# Mutating a minibinder against adenosylcobinamide kinase

The target is a bacterial adenosylcobinamide kinase: MAVAKNQVTLVLGPANSGKSEWAEKLAKQSNHPVTYVATAIADPNDPGWQKKLQKHASRRPTSWQTQEIPTALAEFIAQGTAQDCLLIDSLGTWVANLLVETEAEWEVTLTHFLDTLQQTSSQVILVGEETGWGVIPAYKSGRVFRDRLGNLTRQIGENAAEVYLITGGYALPLKAIGYPL

The starting design is a 93-residue minibinder: GKTYTFNSDDIEVTEDDDGEYEVDEDKLKKVLKKYGLPTDDIYVSVFSIDSDGDTFLIIVEFDDDDDDDVDFVQIMKSYDSATAILTYRTLKN

Co-folded model of the target and the binder:
Amino acid sequence: MAVAKNQVTLVLGPANSGKSEWAEKLAKQSNHPVTYVATAIADPNDPGWQKKLQKHASRRPTSWQTQEIPTALAEFIAQGTAQDCLLIDSLGTWVANLLVETEAEWEVTLTHFLDTLQQTSSQVILVGEETGWGVIPAYKSGRVFRDRLGNLTRQIGENAAEVYLITGGYALPLKAIGYPL
Amino acid sequence: GKTYTFNSDDIEVTEDDDGEYEVDEDKLKKVLKKYGLPTDDIYVSVFSIDSDGDTFLIIVEFDDDDDDDVDFVQIMKSYDSATAILTYRTLKN
């Protein structure tokens, strides 16, 4: 049987849910070298930021490589091979970095990213923030971010091999227990 | 879009009794004023956008029917960074 065209796993949850720990556990089970892909914007002159990067790197296996890719995720994923495992943390930060894009620009970016995920032979593990579950506020706000992140994660999840929701100390395998939309 | 960096301590995020994130409005308005942005009739959302809960996206939208020059303002603040980032774009007419 041919290997599936993509080995995409989506791991969703709120901040401090343990979603990164779950994603790291999945990456550790990979048969391939892991590259941790950080989407946060780096300021080389900010010692606090450099300490955070070093602290996170020290908690991961020393064999993992780290790449800082704030915006060009599709381009980076396209460079990967079937011998790679990419752990991307996080989609929320990536969407925020690109929020300045117009709707037309974002549609191009989104389509390119989704196409790249469909074509990749690499194992890709994506960490995303859950948003939009809160009580509807009295004011309109945050629609662009919430809508873009929600649409992105929904479209990733439709085609991903696995989708996990991390809540309450558990990893819920949504494809095993849920209904596809 | 226009991007500015400013001292991270000029903006502050707190968590209310319901676990929702809020921004200190007085500090926010000083930052907006500094960059010539509206401070009245604003709507603010705060999102935690990283796994550690240290980085927040603050989105400011304006309640103006026809003459809003700015779609929205975003501020990205990490408590582990000395600088915060403000970004916005103007409406196209």

The binder lays its strands across target A96, L99, V100 and the stretch from Y139 to F145. One binder loop, around S51, reaches target N16, S20 and D89, while another, around S81, meets target D46 and W49. Both bring aspartates to target K52.

All structures and outcomes here are computed, and none has experimental confirmation. Each variant is made from, and compared with, the best design so far, called the parent.

## D52E

D52E seems inconsequential for predicted binding. The loop aspartate hydrogen-bonds to target H56. The longer glutamate rests against that histidine and bonds through its backbone to target N16, apparently an even exchange. The parent stays.

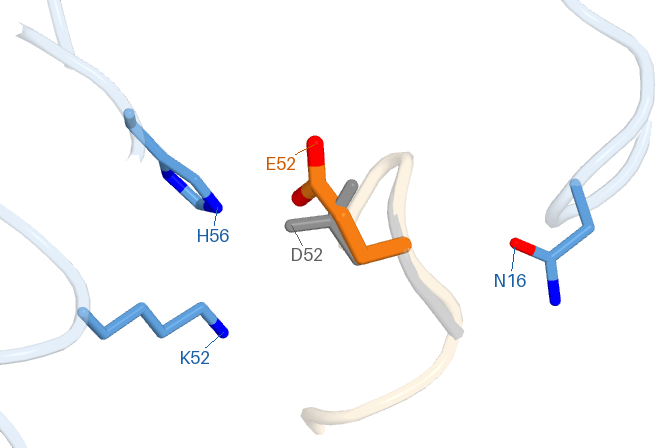
D52E near target N16, K52 and H56, with the old side chain gray, the new one orange and target residues blue. In every panel, a dashed line is a polar contact in that particular model; the text counts only contacts that most of the models share.

## D50I/D54W/A82N

Predicted affinity for D50I/D54W/A82N is compromised. In the parent's loops, D50 and D54 form salt bridges with target K52, and the A82 backbone bonds to target D46. Removing the acids plausibly costs electrostatic attraction, but the variant has no reliable pose in which to check this.

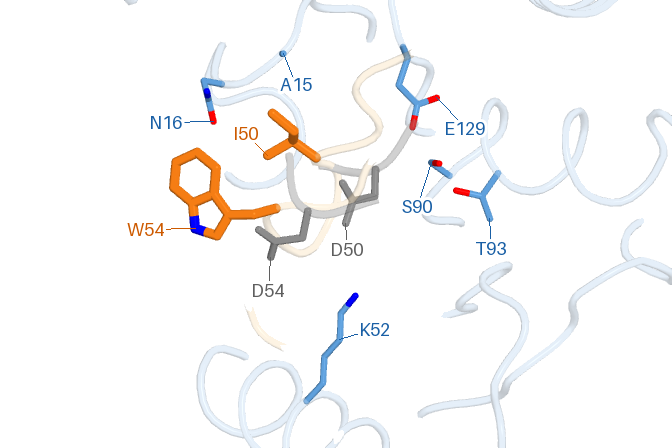
D50I and D54W with target N16, K52 and E129.

## E20I/E61M/A82M

As modeled, E20I/E61M/A82M appears to impair binding. Binder E20 only grazes the target, and isoleucine finds no lasting contact. Methionine at strand position 61 lies against target K140 and S141 but cannot replace glutamate's hydrogen bond to the target G142 backbone. That loss may outweigh the contact binder M82 adds with target P47, although no mutation is isolated.

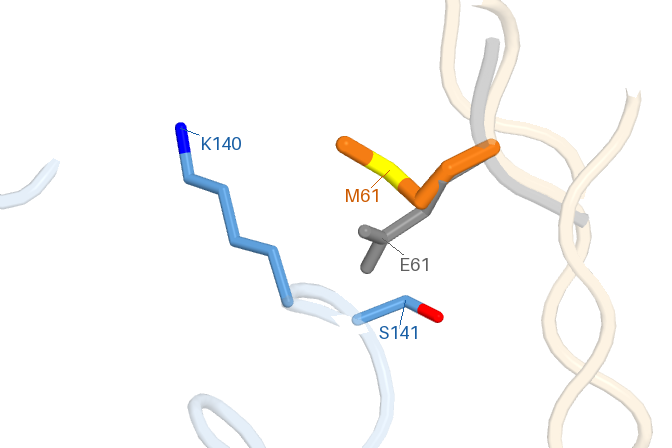
E61M beside target K140 and S141, with the old binder laid onto the new pose.

## D50Q/S81K

The D50Q/S81K variant looks like a worse binder than the parent in the prediction. Binder position 50 trades its salt bridge with target K52 for a backbone bond to target E129. Position 81 gives up a hydrogen bond to target D46 and leans on target W49. The whole pose shifts, making the cost hard to assign.

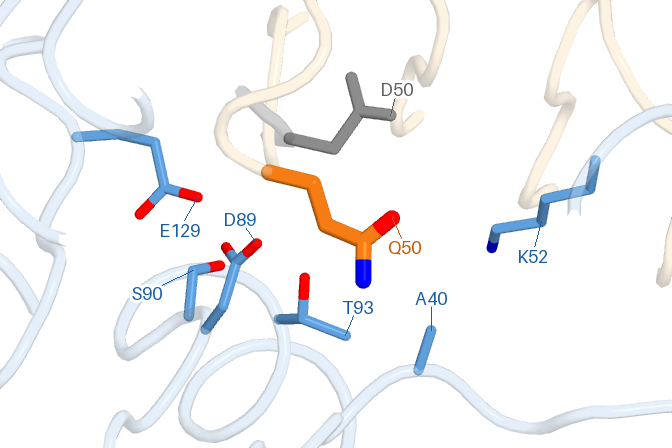
D50Q with target K52, D89 and E129.

## S45Y/S51I

The computed verdict on S45Y/S51I is reduced binding. The parent's strand residue S45 hydrogen-bonds to target S141, and its loop residue S51 to target N16, S20 and D89. Bulky replacements may not fit these polar sites, though the variant's placement is too uncertain to tell.

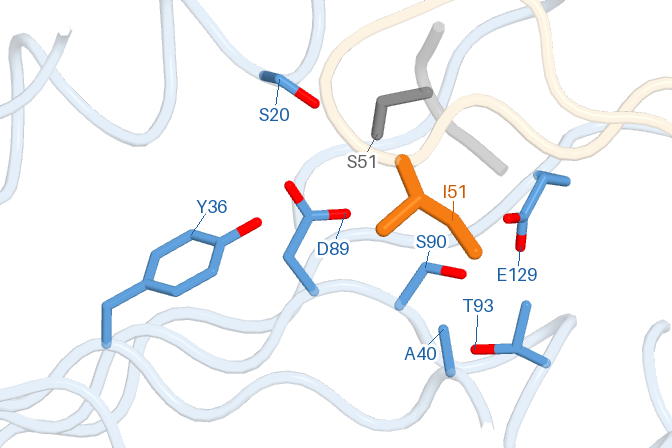
S51I with target S20, D89 and S90.

## Y43W/D50S/D80K

Y43W/D50S/D80K seems unfavorable to predicted binding. Binder W43 keeps the tyrosine's contact with target Y139 and adds a hydrogen bond, while the S50 backbone bonds to target E129. However, positions 50 and 80 both lose salt bridges to target K52. Binder K80 bonds to target H56 but brings positive charge against that lysine, a possible source of the penalty.

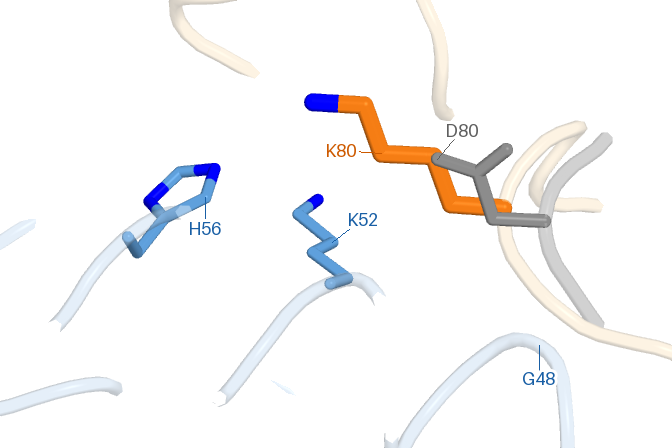
D80K with target G48, K52 and H56.

## E61D

Predicted affinity for E61D is improved. The glutamate touches target S141 and bonds to the backbone of target G142. Aspartate, one methylene shorter, bonds to both the backbone and side chain of S141 and nestles against target Y139 and K140. Its reach probably suits the start of this helix, where backbone NH groups can welcome a carboxylate. Binder D64 also gains a salt bridge with target K140. This variant becomes the parent.

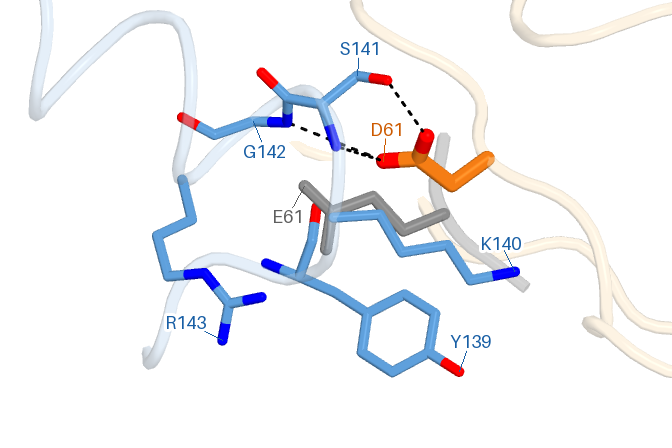
E61D with target Y139, K140, S141 and G142.

## D50Y/D52Q/Q74M

As modeled, D50Y/D52Q/Q74M appears to leave binding unaffected. The loop mutations remove salt bridges to target K52 and R59, leaving binder Y50 against target D89 and Q52 without a stable partner. On a strand, M74 replaces a hydrogen bond to the target A96 backbone with nonpolar contact to A96 and L99. New packing may offset the polar losses, and the parent stays.

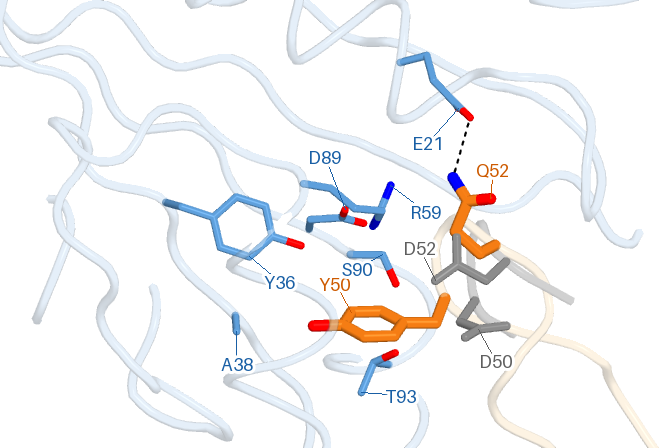
D50Y and D52Q with target R59, D89 and T93.

## A82D

The A82D variant looks neither better nor worse than the parent in predicted binding. Alanine's backbone bond to target D46 disappears, and aspartate merely brushes target G48, suggesting that this loop bond is dispensable here. The parent is unchanged.

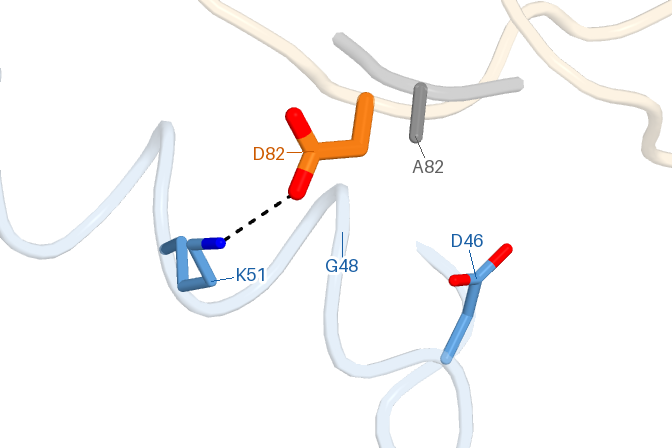
A82D with target D46, G48 and K51.

## T5V/E20G/D61E

The computed verdict on T5V/E20G/D61E is greatly reduced binding. Binder strand positions 5 and 20 lose their contacts with target D43 and I136, respectively. Glutamate at 61 still reaches the target backbone, but loses Y139 and the bond to the S141 side chain. Reversing E61D probably contributes, and the other mutations may deepen the loss.

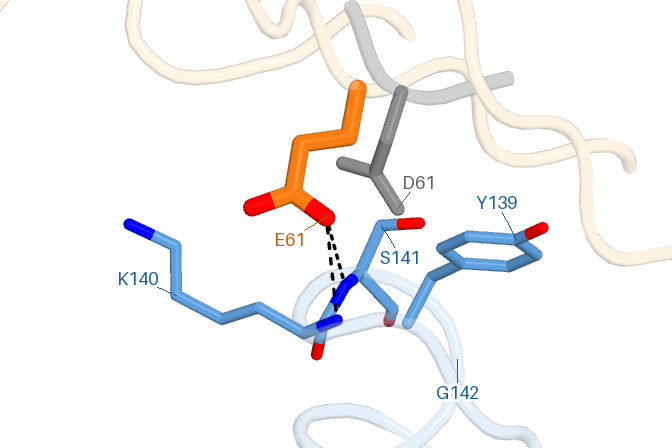
D61E with target Y139, K140 and S141.

## S78D/Y79K/I85R

S78D/Y79K/I85R seems favorable to predicted binding. At strand position 78, serine's hydrogen bond to target K52 becomes a salt bridge, and the aspartate also lies against target W49. Binder position 79 makes no persistent contact before or after, and position 85 touches target I41 either way. The new charge pair is the most visible explanation, but it is not tested alone. All three mutations enter the parent.

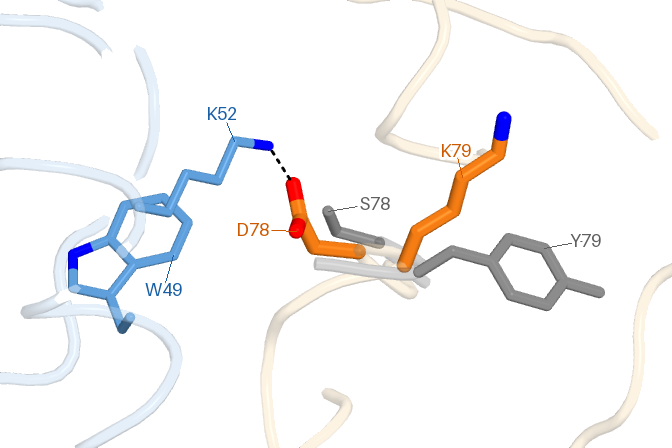
S78D and Y79K with target W49 and K52.

## A82R

Predicted affinity for A82R is essentially unaltered. Arginine keeps the backbone bond to target D46 and lies along target D46 and P47, but forms no salt bridge. This extra contact apparently adds little, and the mutation is not kept.

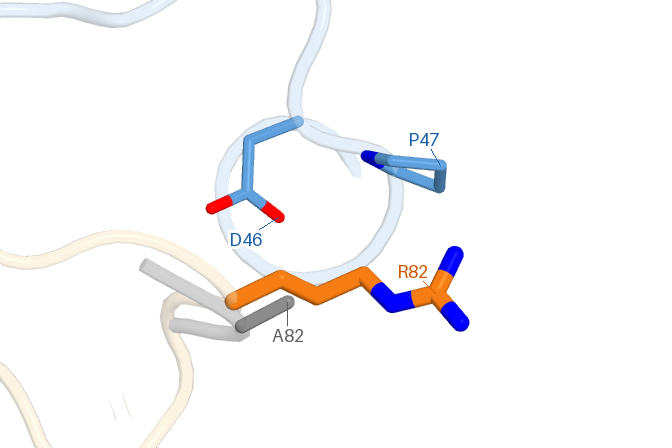
A82R with target D46 and P47.

## D50S/A82D

As modeled, D50S/A82D appears to enhance binding. Serine gives up the salt bridge to target K52 but retains the backbone bond to target E129. Binder D82 keeps its backbone bond to target D46, despite their like charges, and adds a bond to the target G48 backbone.

Binder D80 now pairs with target K52, so the acid at 50 may have become redundant. Context seems to matter: A82D alone is neutral in an earlier parent, and D50S also occurs in a losing combination. Neither earns sole credit, and both are carried forward.

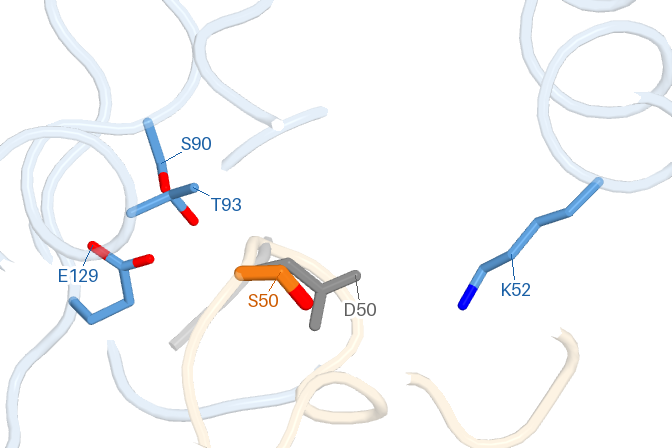
D50S with target K52, S90, T93 and E129.

## I49K

The I49K variant looks like a far worse binder than the parent in the prediction. The strand isoleucine rests on target F145, whereas lysine turns to hydrogen-bond with target T93. The adjoining binder loop loses bonds to target K19, D89 and E129. A nonpolar side chain here probably both covers the aromatic ring and positions that loop.

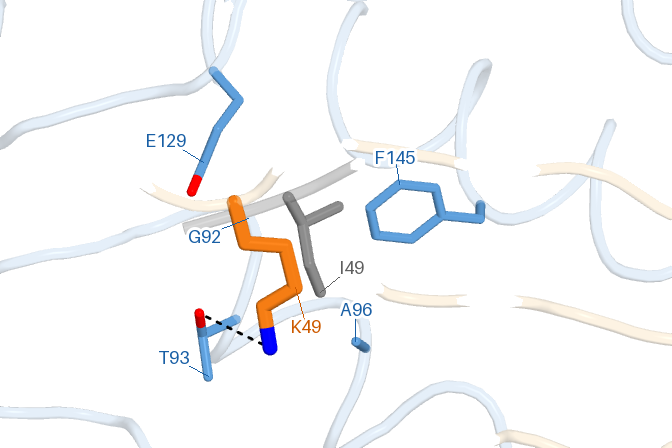
I49K with target T93, E129 and F145.

## I49K/D80A

The computed verdict on I49K/D80A is greatly reduced binding. Binder K49 again leaves target F145, this time forming a salt bridge with target E129, and the same loop bonds disappear. Alanine at 80 also surrenders the salt bridge to target K52. In this combination, a charged partner for the new lysine does not appear to make up for the losses.

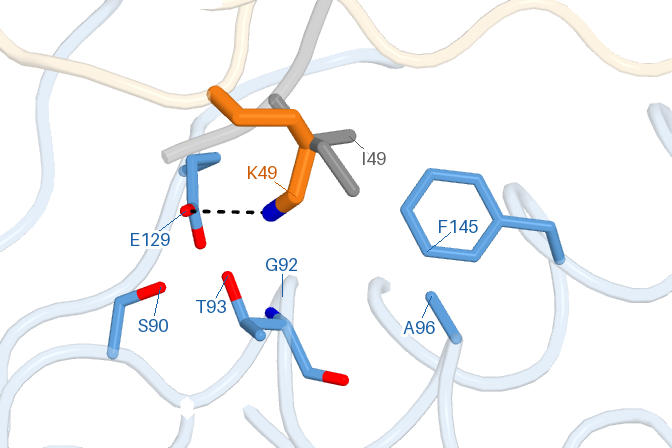
I49K with target G92, T93, E129 and F145.

## D61E/S81D/D82G

D61E/S81D/D82G seems unfavorable to predicted binding. Glutamate again loses target Y139 and the bond to the S141 side chain. In the binder loop, D81 leaves target W49, and G82 loses the hydrogen bonds to target D46 and G48. Either region could account for the decline, and the parent stays.

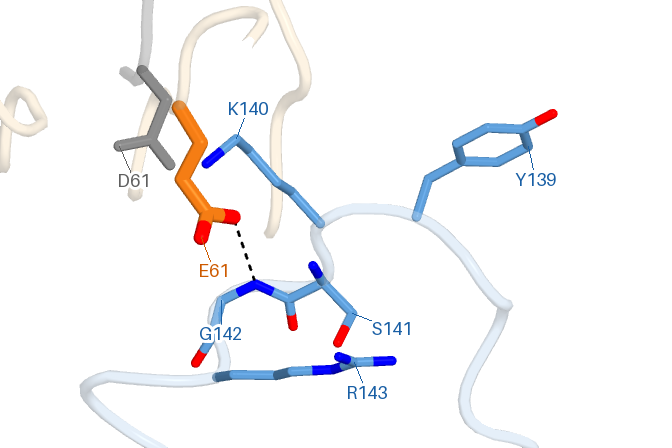
D61E with target Y139, K140, S141 and G142.

## D50S/E61D/S78D/Y79K/A82D/I85R

The best design carries these six mutations and is predicted to bind far better than the start, with a confidently modeled interface: GKTYTFNSDDIEVTEDDDGEYEVDEDKLKKVLKKYGLPTDDIYVSVFSISSDGDTFLIIVDFDDDDDDDVDFVQIMKDKDSDTARLTYRTLKN

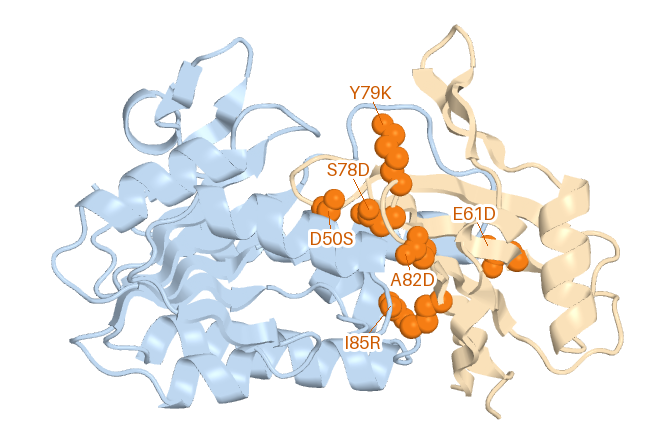
The final complex, with the target pale blue, the binder pale orange and the mutated side chains as orange spheres.

## What the target wants

The predictions favor a nonpolar strand face, with binder F47, I49 and L57 against target F145, and binder I59 and F72 against target L99. Of these, only position 49 is tested, and isoleucine is strongly preferred to lysine. Beside this patch, they favor a short acid at binder position 61 to engage target S141.

Around target K52, the favored design places aspartates at binder positions 52, 54, 78 and 80. Small serines at 50 and 51 accompany the loop's hydrogen bonds, while position 82 tolerates alanine, aspartate or arginine.

The predictions argue against lysine at 49 and a longer side chain at 61. Less directly, since the evidence comes from combined mutations, they also discourage bulk at 45 and 51 and removal of the acid at 54 or 80.